# Fitting a nanobody to a transposon-transfer assisting protein

The target is a small bacterial transposon-transfer assisting protein, and the binder is a nanobody of 125 residues.

Target sequence: MMNFTQDERNMMMLYSPGTRSGLCEALTLMKEQLSEDESELFALADSVLRKVSAMDDAAFEKLNLYPD

Starting nanobody: EVQLVESGGGLVQPGGSLRLSCAASGFTVSISIIAWFRQAPGKEREGVSGITVLVDRTYYADSVKGRFTISSDNAKNTVYLQMNSLRPEDTAVYYCARAIFPYLGLLSPESYDYWGKGTLVTVSS

The predicted pose of the binder on its target:
């Protein structure tokens, strides 16, 4: 069972194009654009990347990222 | 220098349409969340719509869902808000704003670090 904080869930909701691989690509690109004084945001993105990379696509699709 | 410049506001009859533009300089919209906020006289500023430009993920307040469409044109470094089926209650000054991650929520104005000057939209009955 992968646990995400609320900030991590919000980041996934905002940056996911709908697939696990797409989210990983988006967060990698976002991290590359962060300045050195944005270390907290870098760590948050890195934490999401680590957790999402440890799961498979089926597990990712079961996450409820888009409550209407 | 980071700048956001809104344009496209004006006077329109109920049921009409307007297209707002938010032109960015000093940063690339493709790594940003851009949101539109609006403020009517005597009211608090409220979130209208937002976009995570990198992945083209869009968001709407319930009051505008189905009538407004947010989009981006990365080549022009610009975000648009297409407003259709306009109502008198849509009358407001519309602002665009930027954040990389809005910690206090997508529709929370306090989460955004750069703001445009605003463009007035008047929907007269």
């Amino acid at each position: 069972m992968m646990n995400f904080t609320q900030d991590e869930r919000n980041m996934m909701m905002l940056y996911s194009p709908g697939t696990r691989s797409g989210l990983c690509e988006a967060l990698t690109l976002m991290k590359e654009q962060l300045s050195e004084d944005e270390s907290e945001l870098f760590a948050l993105a890195d934490s999401v990347l680590r957790k999402v990379s440890a799961m498979d696509d089926a597990a990712f699709e079961k996450l409820n990222l888009y409550p209407d | 220098e980071v700048q956001l410049v809104e344009s496209g506001g004006g006077l329109v009859q109920p049921g009409g349409s307007l297209r707002l533009s938010c032109a960015a300089s000093g940063f690339t919209v493709s790594i940003s969340i851009i949101a539109w906020f609006r403020q009517a006289p005597g009211k608090e500023r409220e979130g209208v719509s937002g976009i995570t430009v990198l992945v083209d993920r869009t968001y709407y307040a319930d009051s505008v869902k189905g009538r407004f469409t947010i989009s981006s044109d990365n080549a022009k470094n610009t975000v648009y808000l297409q407003m259709n089926s306009l109502r008198p209650e849509d009358t407001a000054v519309y602002y665009c704003a930027r954040a990389i991650f809005p910690y206090l929520g997508l529709l929370s104005p306090e989460s955004y670090d750069y703001w445009g000057k605003g463009t007035l939209v008047t929907v007269s009955s």

Residues are numbered sequentially along each chain, not by an antibody scheme. The site is largely helical, with the target's M11, M13, L14, Y15, A26, L29, M30, L41 and L44 alongside polar D7, N10 and Q33. Its loops contribute S16, P17, L34, E38 and Y66.

Every structure here is modeled, and every verdict on binding is a prediction rather than a measurement. Each mutant is made from, and compared with, the best design so far, called the incumbent.

## 1. Position 31

Problem: What happens when I changes to N at position 31, in the binder's CDR1?

Solution: Predicted affinity increases. Isoleucine only rests against the target's Q33, whereas asparagine hydrogen bonds to it through both side chain and backbone. Pairing two amides plausibly explains the gain. This mutant becomes the incumbent.

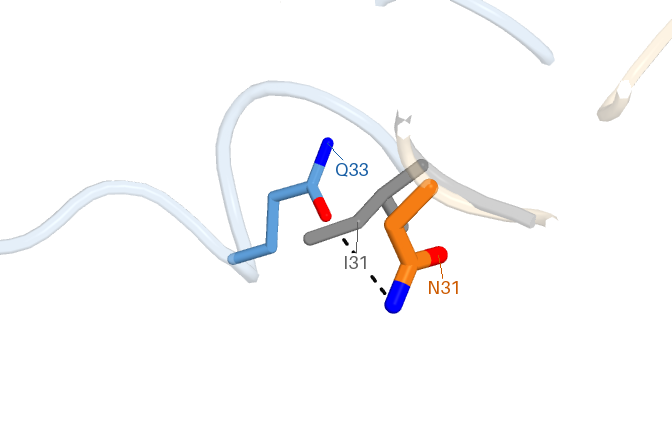
I to N at position 31 beside the target's Q33, with the old side chain gray, the new one orange and target residues blue. Here and below, any dashes link polar atoms that lie close in one sampled model; the description keeps to bonds found in a majority of the models.

## 2. Positions 29 and 103

Problem: How does the binder fare with V to F at position 29, in CDR1, and Y to R at position 103, in CDR3?

Solution: The pair is predicted to boost binding. Tyrosine lies against the target's D7 and L44, while positively charged arginine forms a salt bridge with D7. Neither residue at 29 holds a steady contact, but the binder's T28 and S30 now reach the target's Q33, and N31 bonds to the target's M30 backbone. Charge pairing or a reshaped CDR1 could be responsible. Both changes carry forward.

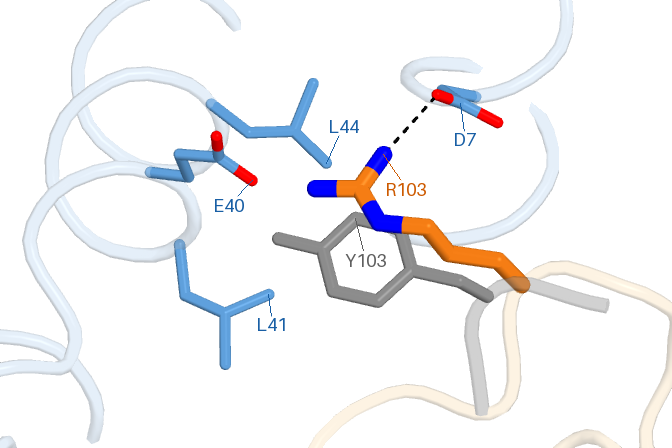
Y to R at position 103, with the target's D7, E40, L41 and L44.

## 3. Position 33

Problem: What does I to Q at position 33, in CDR1, do?

Solution: It is expected to hurt. Isoleucine nestles against the target's L14 and Y15. Glutamine still meets L14 and hydrogen bonds to Y15, but the binder's N31 loses hold of the target's M30. A compact, nonpolar side chain seems to fit better here.

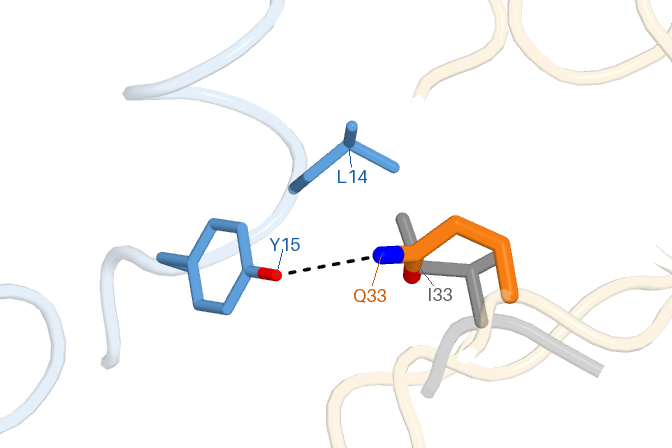
I to Q at position 33, with the target's L14 and Y15.

## 4. Positions 31 and 33

Problem: What if N to I at position 31 accompanies I to Q at position 33?

Solution: This mutant scores far below the incumbent. The binder's I31 gives up the bond to the target's M30 backbone, though it reaches L34 and bonds to Y15 through its own backbone. The new glutamine only grazes the target's L14 and Y15, and the binder's Y59 loses its bond to the M13 backbone. Weakened contact along this stretch may explain the drop.

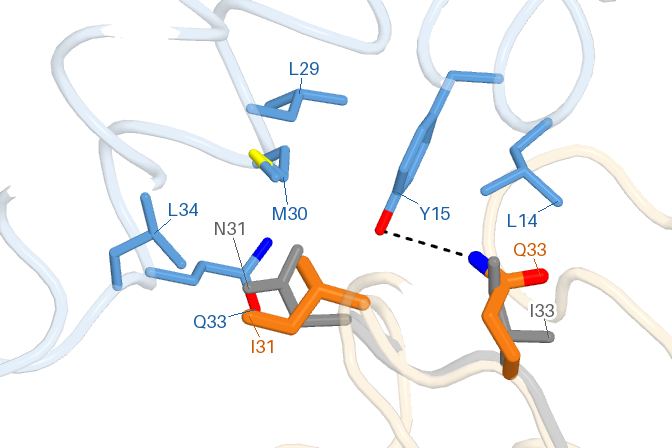
N to I at position 31 and I to Q at position 33, with the target's L14, Y15, M30, Q33 and L34.

## 5. Positions 33 and 106

Problem: How does I to Q at position 33 combine with L to V at position 106, in CDR3?

Solution: Predicted affinity decreases sharply. Both original side chains lean on the target's L14, and both replacements hardly reach it. The binder's V55 also leaves the target's P17. Uncovering one hydrophobic residue from two sides probably compounds the cost.

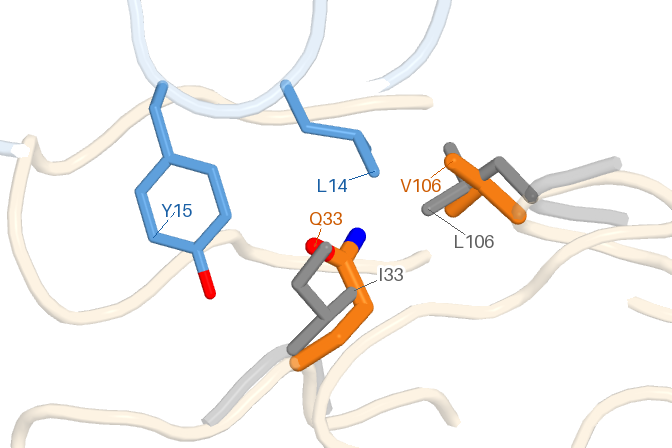
I to Q at position 33 and L to V at position 106, with the target's L14 and Y15.

## 6. Positions 31 and 106

Problem: What follows from N to I at position 31 with L to V at position 106?

Solution: The score is essentially unchanged, and the incumbent stays. Isoleucine trades the bond to the target's M30 backbone for nonpolar contact with its L29 and M30, while valine falls short of L14. Elsewhere, hydrogen bonds both form and break, so gains and losses may cancel.

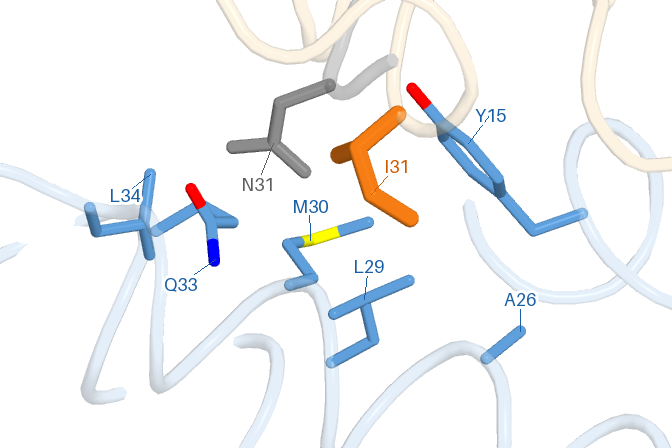
N to I at position 31, with the target's L29, M30, Q33 and L34.

## 7. Position 106

Problem: What does L to V at position 106 do alone?

Solution: It is predicted to diminish binding. Valine, one carbon shorter, nearly loses the target's L14, and the binder's Y59 releases the M13 backbone. Reach appears to matter. The comparison also suggests that I31 offsets this loss in the previous mutant.

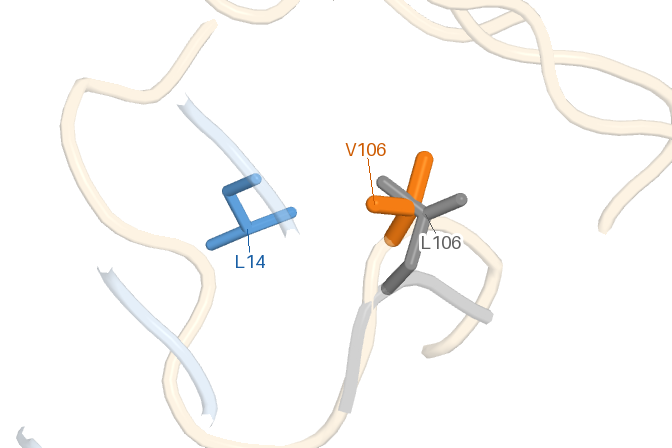
L to V at position 106, with the target's L14.

## 8. Positions 100 and 106

Problem: How about I to T at position 100, in CDR3, with L to V at position 106?

Solution: The mutant is inferior by the score. Threonine keeps the backbone bond to the target's Y15 and the contact with L41, but exchanges M30 and L34 for a hydrogen bond to E38. Valine again scarcely meets L14. Since valine alone is expected to hurt, threonine's share is unclear, but it brings no rescue.

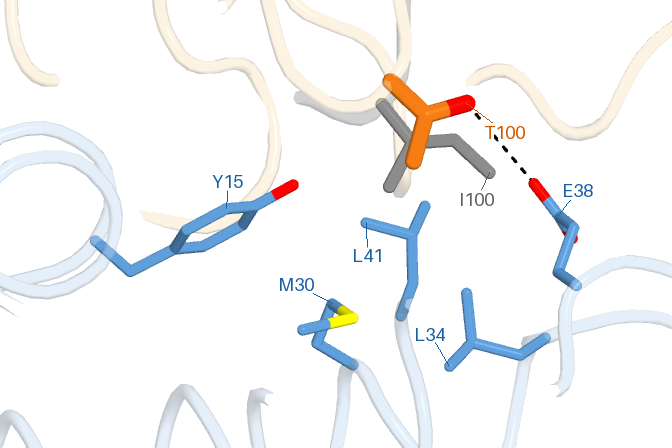
I to T at position 100, with the target's Y15, M30, L34, E38 and L41.

## 9. Positions 31 and 57

Problem: What comes of N to I at position 31 with R to K at position 57, in CDR2?

Solution: Together they are expected to help. Isoleucine loses the bond to the target's M30 backbone but spans its M30, Q33 and L34. Lysine, like arginine, lies against the target's Y66 and bonds to the M13 backbone, and it adds a bond to the S16 backbone, whose carbonyl would suit an amino group.

Neither change is isolated here. With the first mutant, this suggests that the preference at 31 depends on the rest of the binder. The new incumbent carries F29, K57 and R103, with I31 restored.

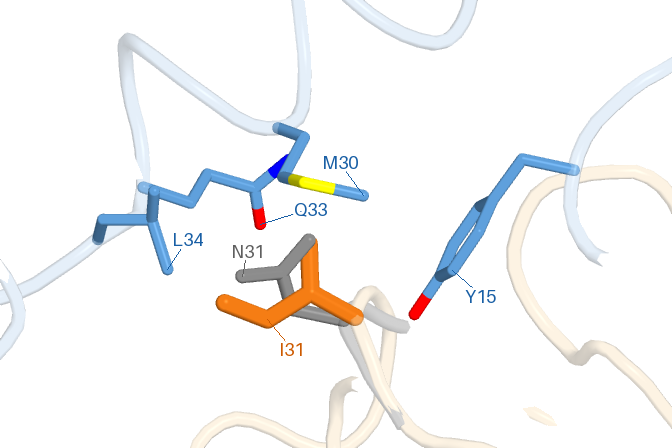
N to I at position 31, with the target's Y15, M30, Q33 and L34.

## 10. Position 28

Problem: What is the effect of T to Y at position 28, in CDR1?

Solution: Predicted affinity decreases. Both side chains touch the target's Q33, so the ring adds bulk without a new partner. The binder's K57 loses its bond to the S16 backbone, perhaps through a shift in pose, but local contacts explain little.

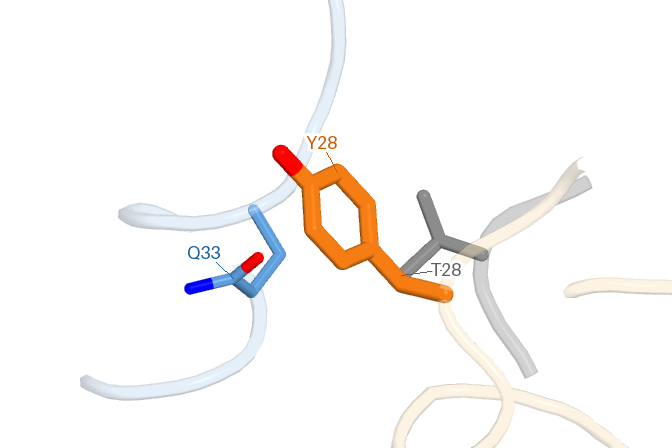
T to Y at position 28, with the target's Q33.

## 11. Position 33

Problem: How does I to F at position 33 compare?

Solution: It scores below the incumbent. Phenylalanine keeps the target's L14 but loses Y15, and the binder's Y59 no longer bonds to the L14 backbone. Both phenylalanine and glutamine fall short, so shape probably matters as well as hydrophobicity.

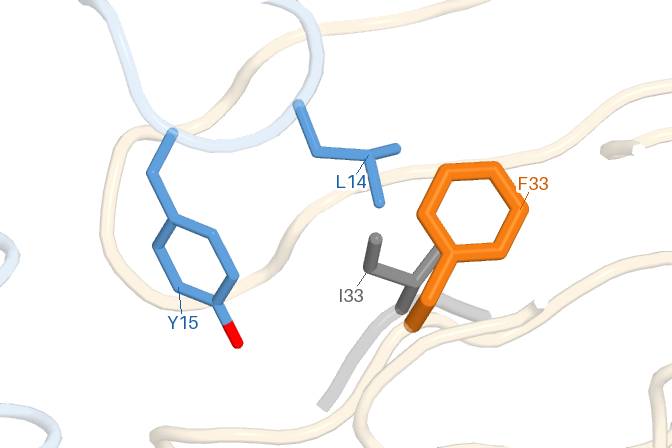
I to F at position 33, with the target's L14 and Y15.

## 12. Positions 31 and 100

Problem: What results from I to S at position 31 and I to L at position 100?

Solution: The pair is expected to hurt badly. Position 31 gains hydrogen bonds to the target's Y15 and Q33 but abandons its M30 and L34. Leucine keeps Y15 and L41 yet moves from L34 to E38. Neither position now covers L34, a likely cost that cannot be assigned to one change.

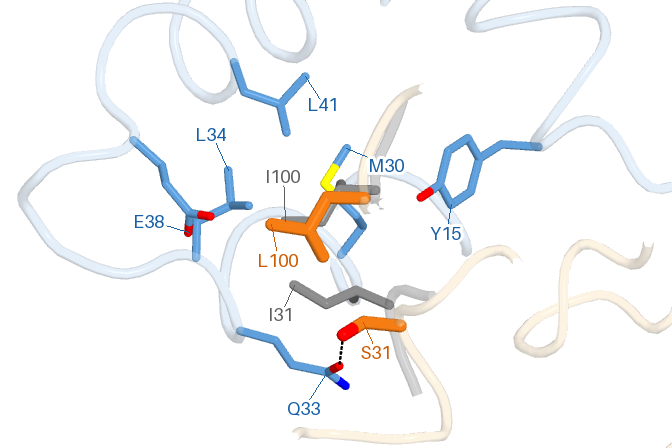
I to S at position 31 and I to L at position 100, with the target's Y15, M30, Q33, L34, E38 and L41.

## 13. Positions 33 and 57

Problem: What happens with I to K at position 33 and K to R at position 57?

Solution: This mutant is far inferior by the score. The model cannot place it reliably, so its contacts are unknown. Earlier incumbents tolerate R57, which points suspicion at a charge replacing isoleucine beside the target's L14 and Y15.

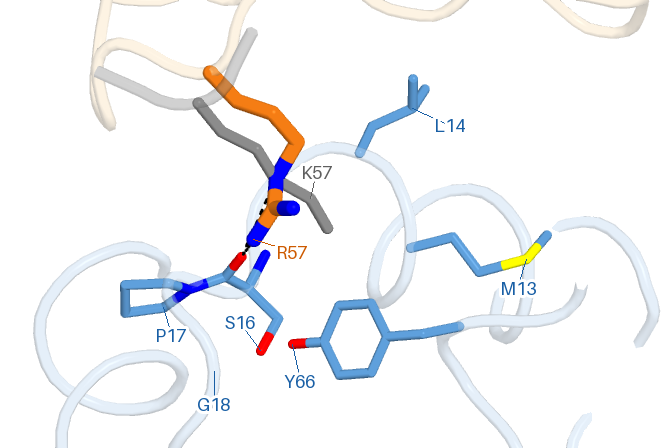
K to R at position 57, with the target's M13, L14, S16, P17 and Y66.

## 14. Position 28

Problem: What does T to N at position 28 bring?

Solution: Predicted affinity holds about level, and the incumbent stays. Asparagine keeps threonine's contact with the target's Q33 and adds a hydrogen bond. Such a bond may merely replace one to water.

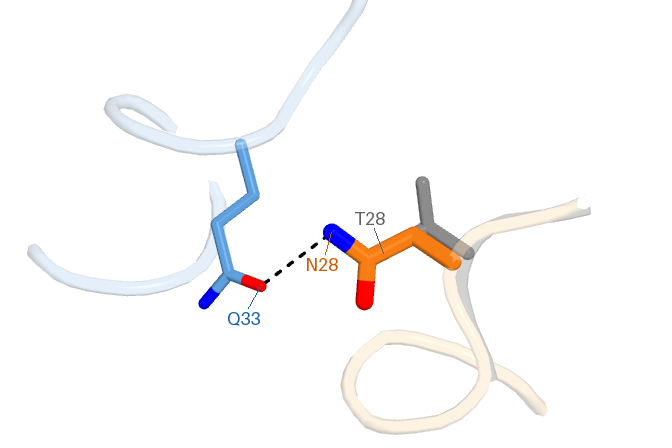
T to N at position 28, with the target's Q33.

## 15. Positions 52 and 103

Problem: How do T to I at position 52, in CDR2, and R to Y at position 103 fare?

Solution: They are predicted to diminish binding. Isoleucine preserves contact with the target's L14 and Y15 but lacks threonine's hydroxyl, and the bond to the L14 backbone disappears. Tyrosine touches D7 without a salt bridge. The binder's Y59 also loses both its bonds to the target's backbone, leaving several possible causes.

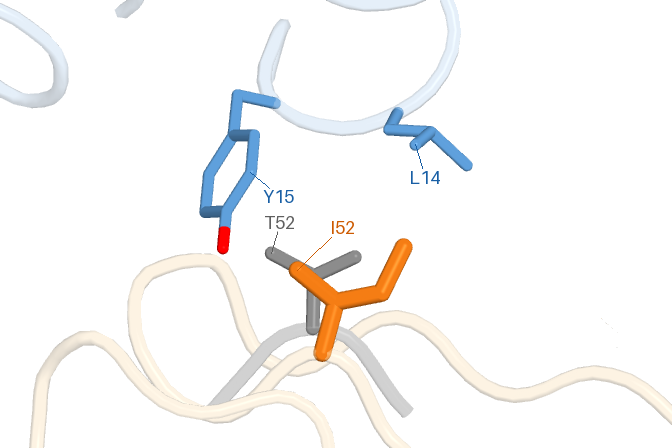
T to I at position 52, with the target's L14 and Y15.

## 16. Positions 54 and 103

Problem: What about L to R at position 54, in CDR2, with R to M at position 103?

Solution: Predicted affinity decreases steeply. Leucine sits among the target's Y15, A26 and L29, while arginine keeps only A26 and forms a salt bridge with E25. Methionine loses the D7 salt bridge and merely brushes L41 and L44. The new charge pair apparently cannot repay these combined losses.

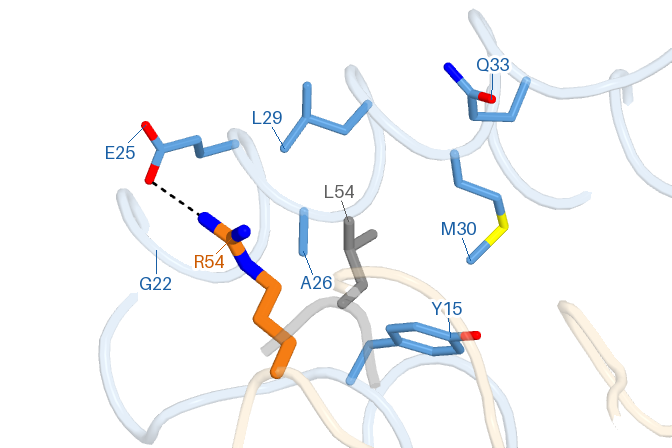
L to R at position 54, with the target's Y15, E25, A26 and L29.

## 17. Positions 31 and 32

Problem: What follows from I to F at position 31 and S to L at position 32, both in CDR1?

Solution: The mutant scores well below the incumbent. Phenylalanine keeps the target's Q33 but swaps its M30 and L34 for L29. Leucine loses serine's faint contact with Y15 and finds no stable partner. The binder's L54 comes away from the target's Y15 and L29, suggesting that the added bulk displaces neighbors.

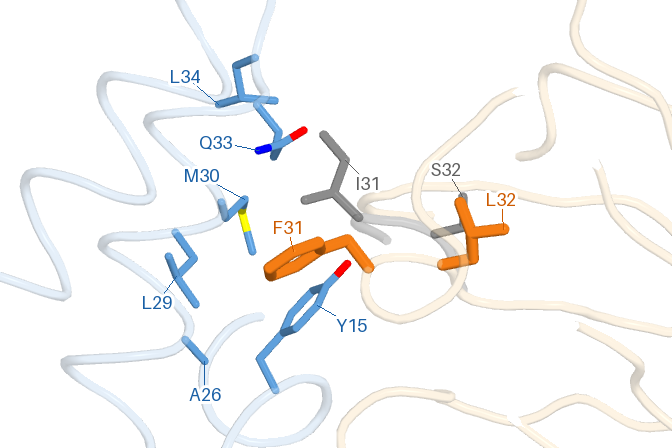
I to F at position 31 and S to L at position 32, with the target's Y15, L29, M30, Q33 and L34.

## 18. Positions 100 and 101

Problem: What do I to N at position 100 and F to L at position 101, both in CDR3, produce?

Solution: They are predicted to diminish binding greatly. Asparagine retains the target's Y15 and L41 but loses L34. Phenylalanine spans the target's D7, N10, M11, L14, L41 and L44, whereas the smaller leucine reaches only N10, M11 and L14. Lost hydrophobic coverage is the likely cause, though each change's share is unknown.

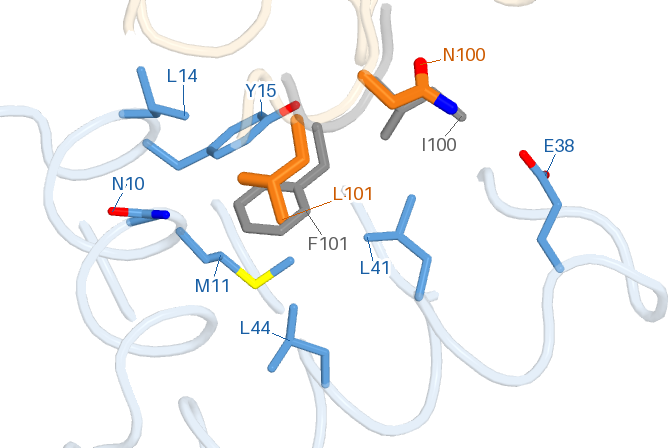
I to N at position 100 and F to L at position 101, with the target's N10, M11, L14, Y15, L41 and L44.

## What this target wants

The best design is mutant 9, with V to F at position 29, R to K at position 57 and Y to R at position 103. It scores far above the start, and its predicted interface is moderately confident.

Final nanobody: EVQLVESGGGLVQPGGSLRLSCAASGFTFSISIIAWFRQAPGKEREGVSGITVLVDKTYYADSVKGRFTISSDNAKNTVYLQMNSLRPEDTAVYYCARAIFPRLGLLSPESYDYWGKGTLVTVSS

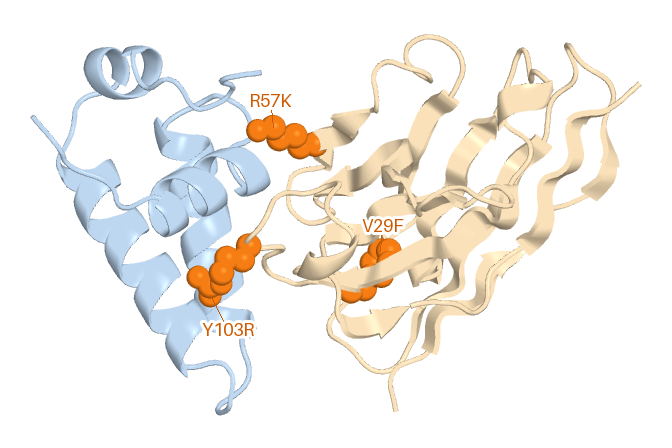
The whole final complex, with the target pale blue, the binder pale orange and side chains that differ from the start as orange spheres.

The predictions favor a close nonpolar fit around the target's L14 and Y15, with compact isoleucine at binder position 33 and leucine's reach at 106. They also favor aromatic F101, aliphatic L54, and I31 and I100 covering the target's L34, although the evidence comes mostly from paired changes and position 31 depends on context.

Around this core, the favored binder offers hydrogen bond donors at 52, 57 and 59 to the target's backbone at M13, L14 and S16, a positive charge at 103 for D7, and small polar residues at 28 and 30 beside the target's Q33. The predictions argue against shortening 106, putting polar or aromatic residues at 33, adding bulk to CDR1, and giving up hydrophobic coverage for an extra hydrogen bond or salt bridge.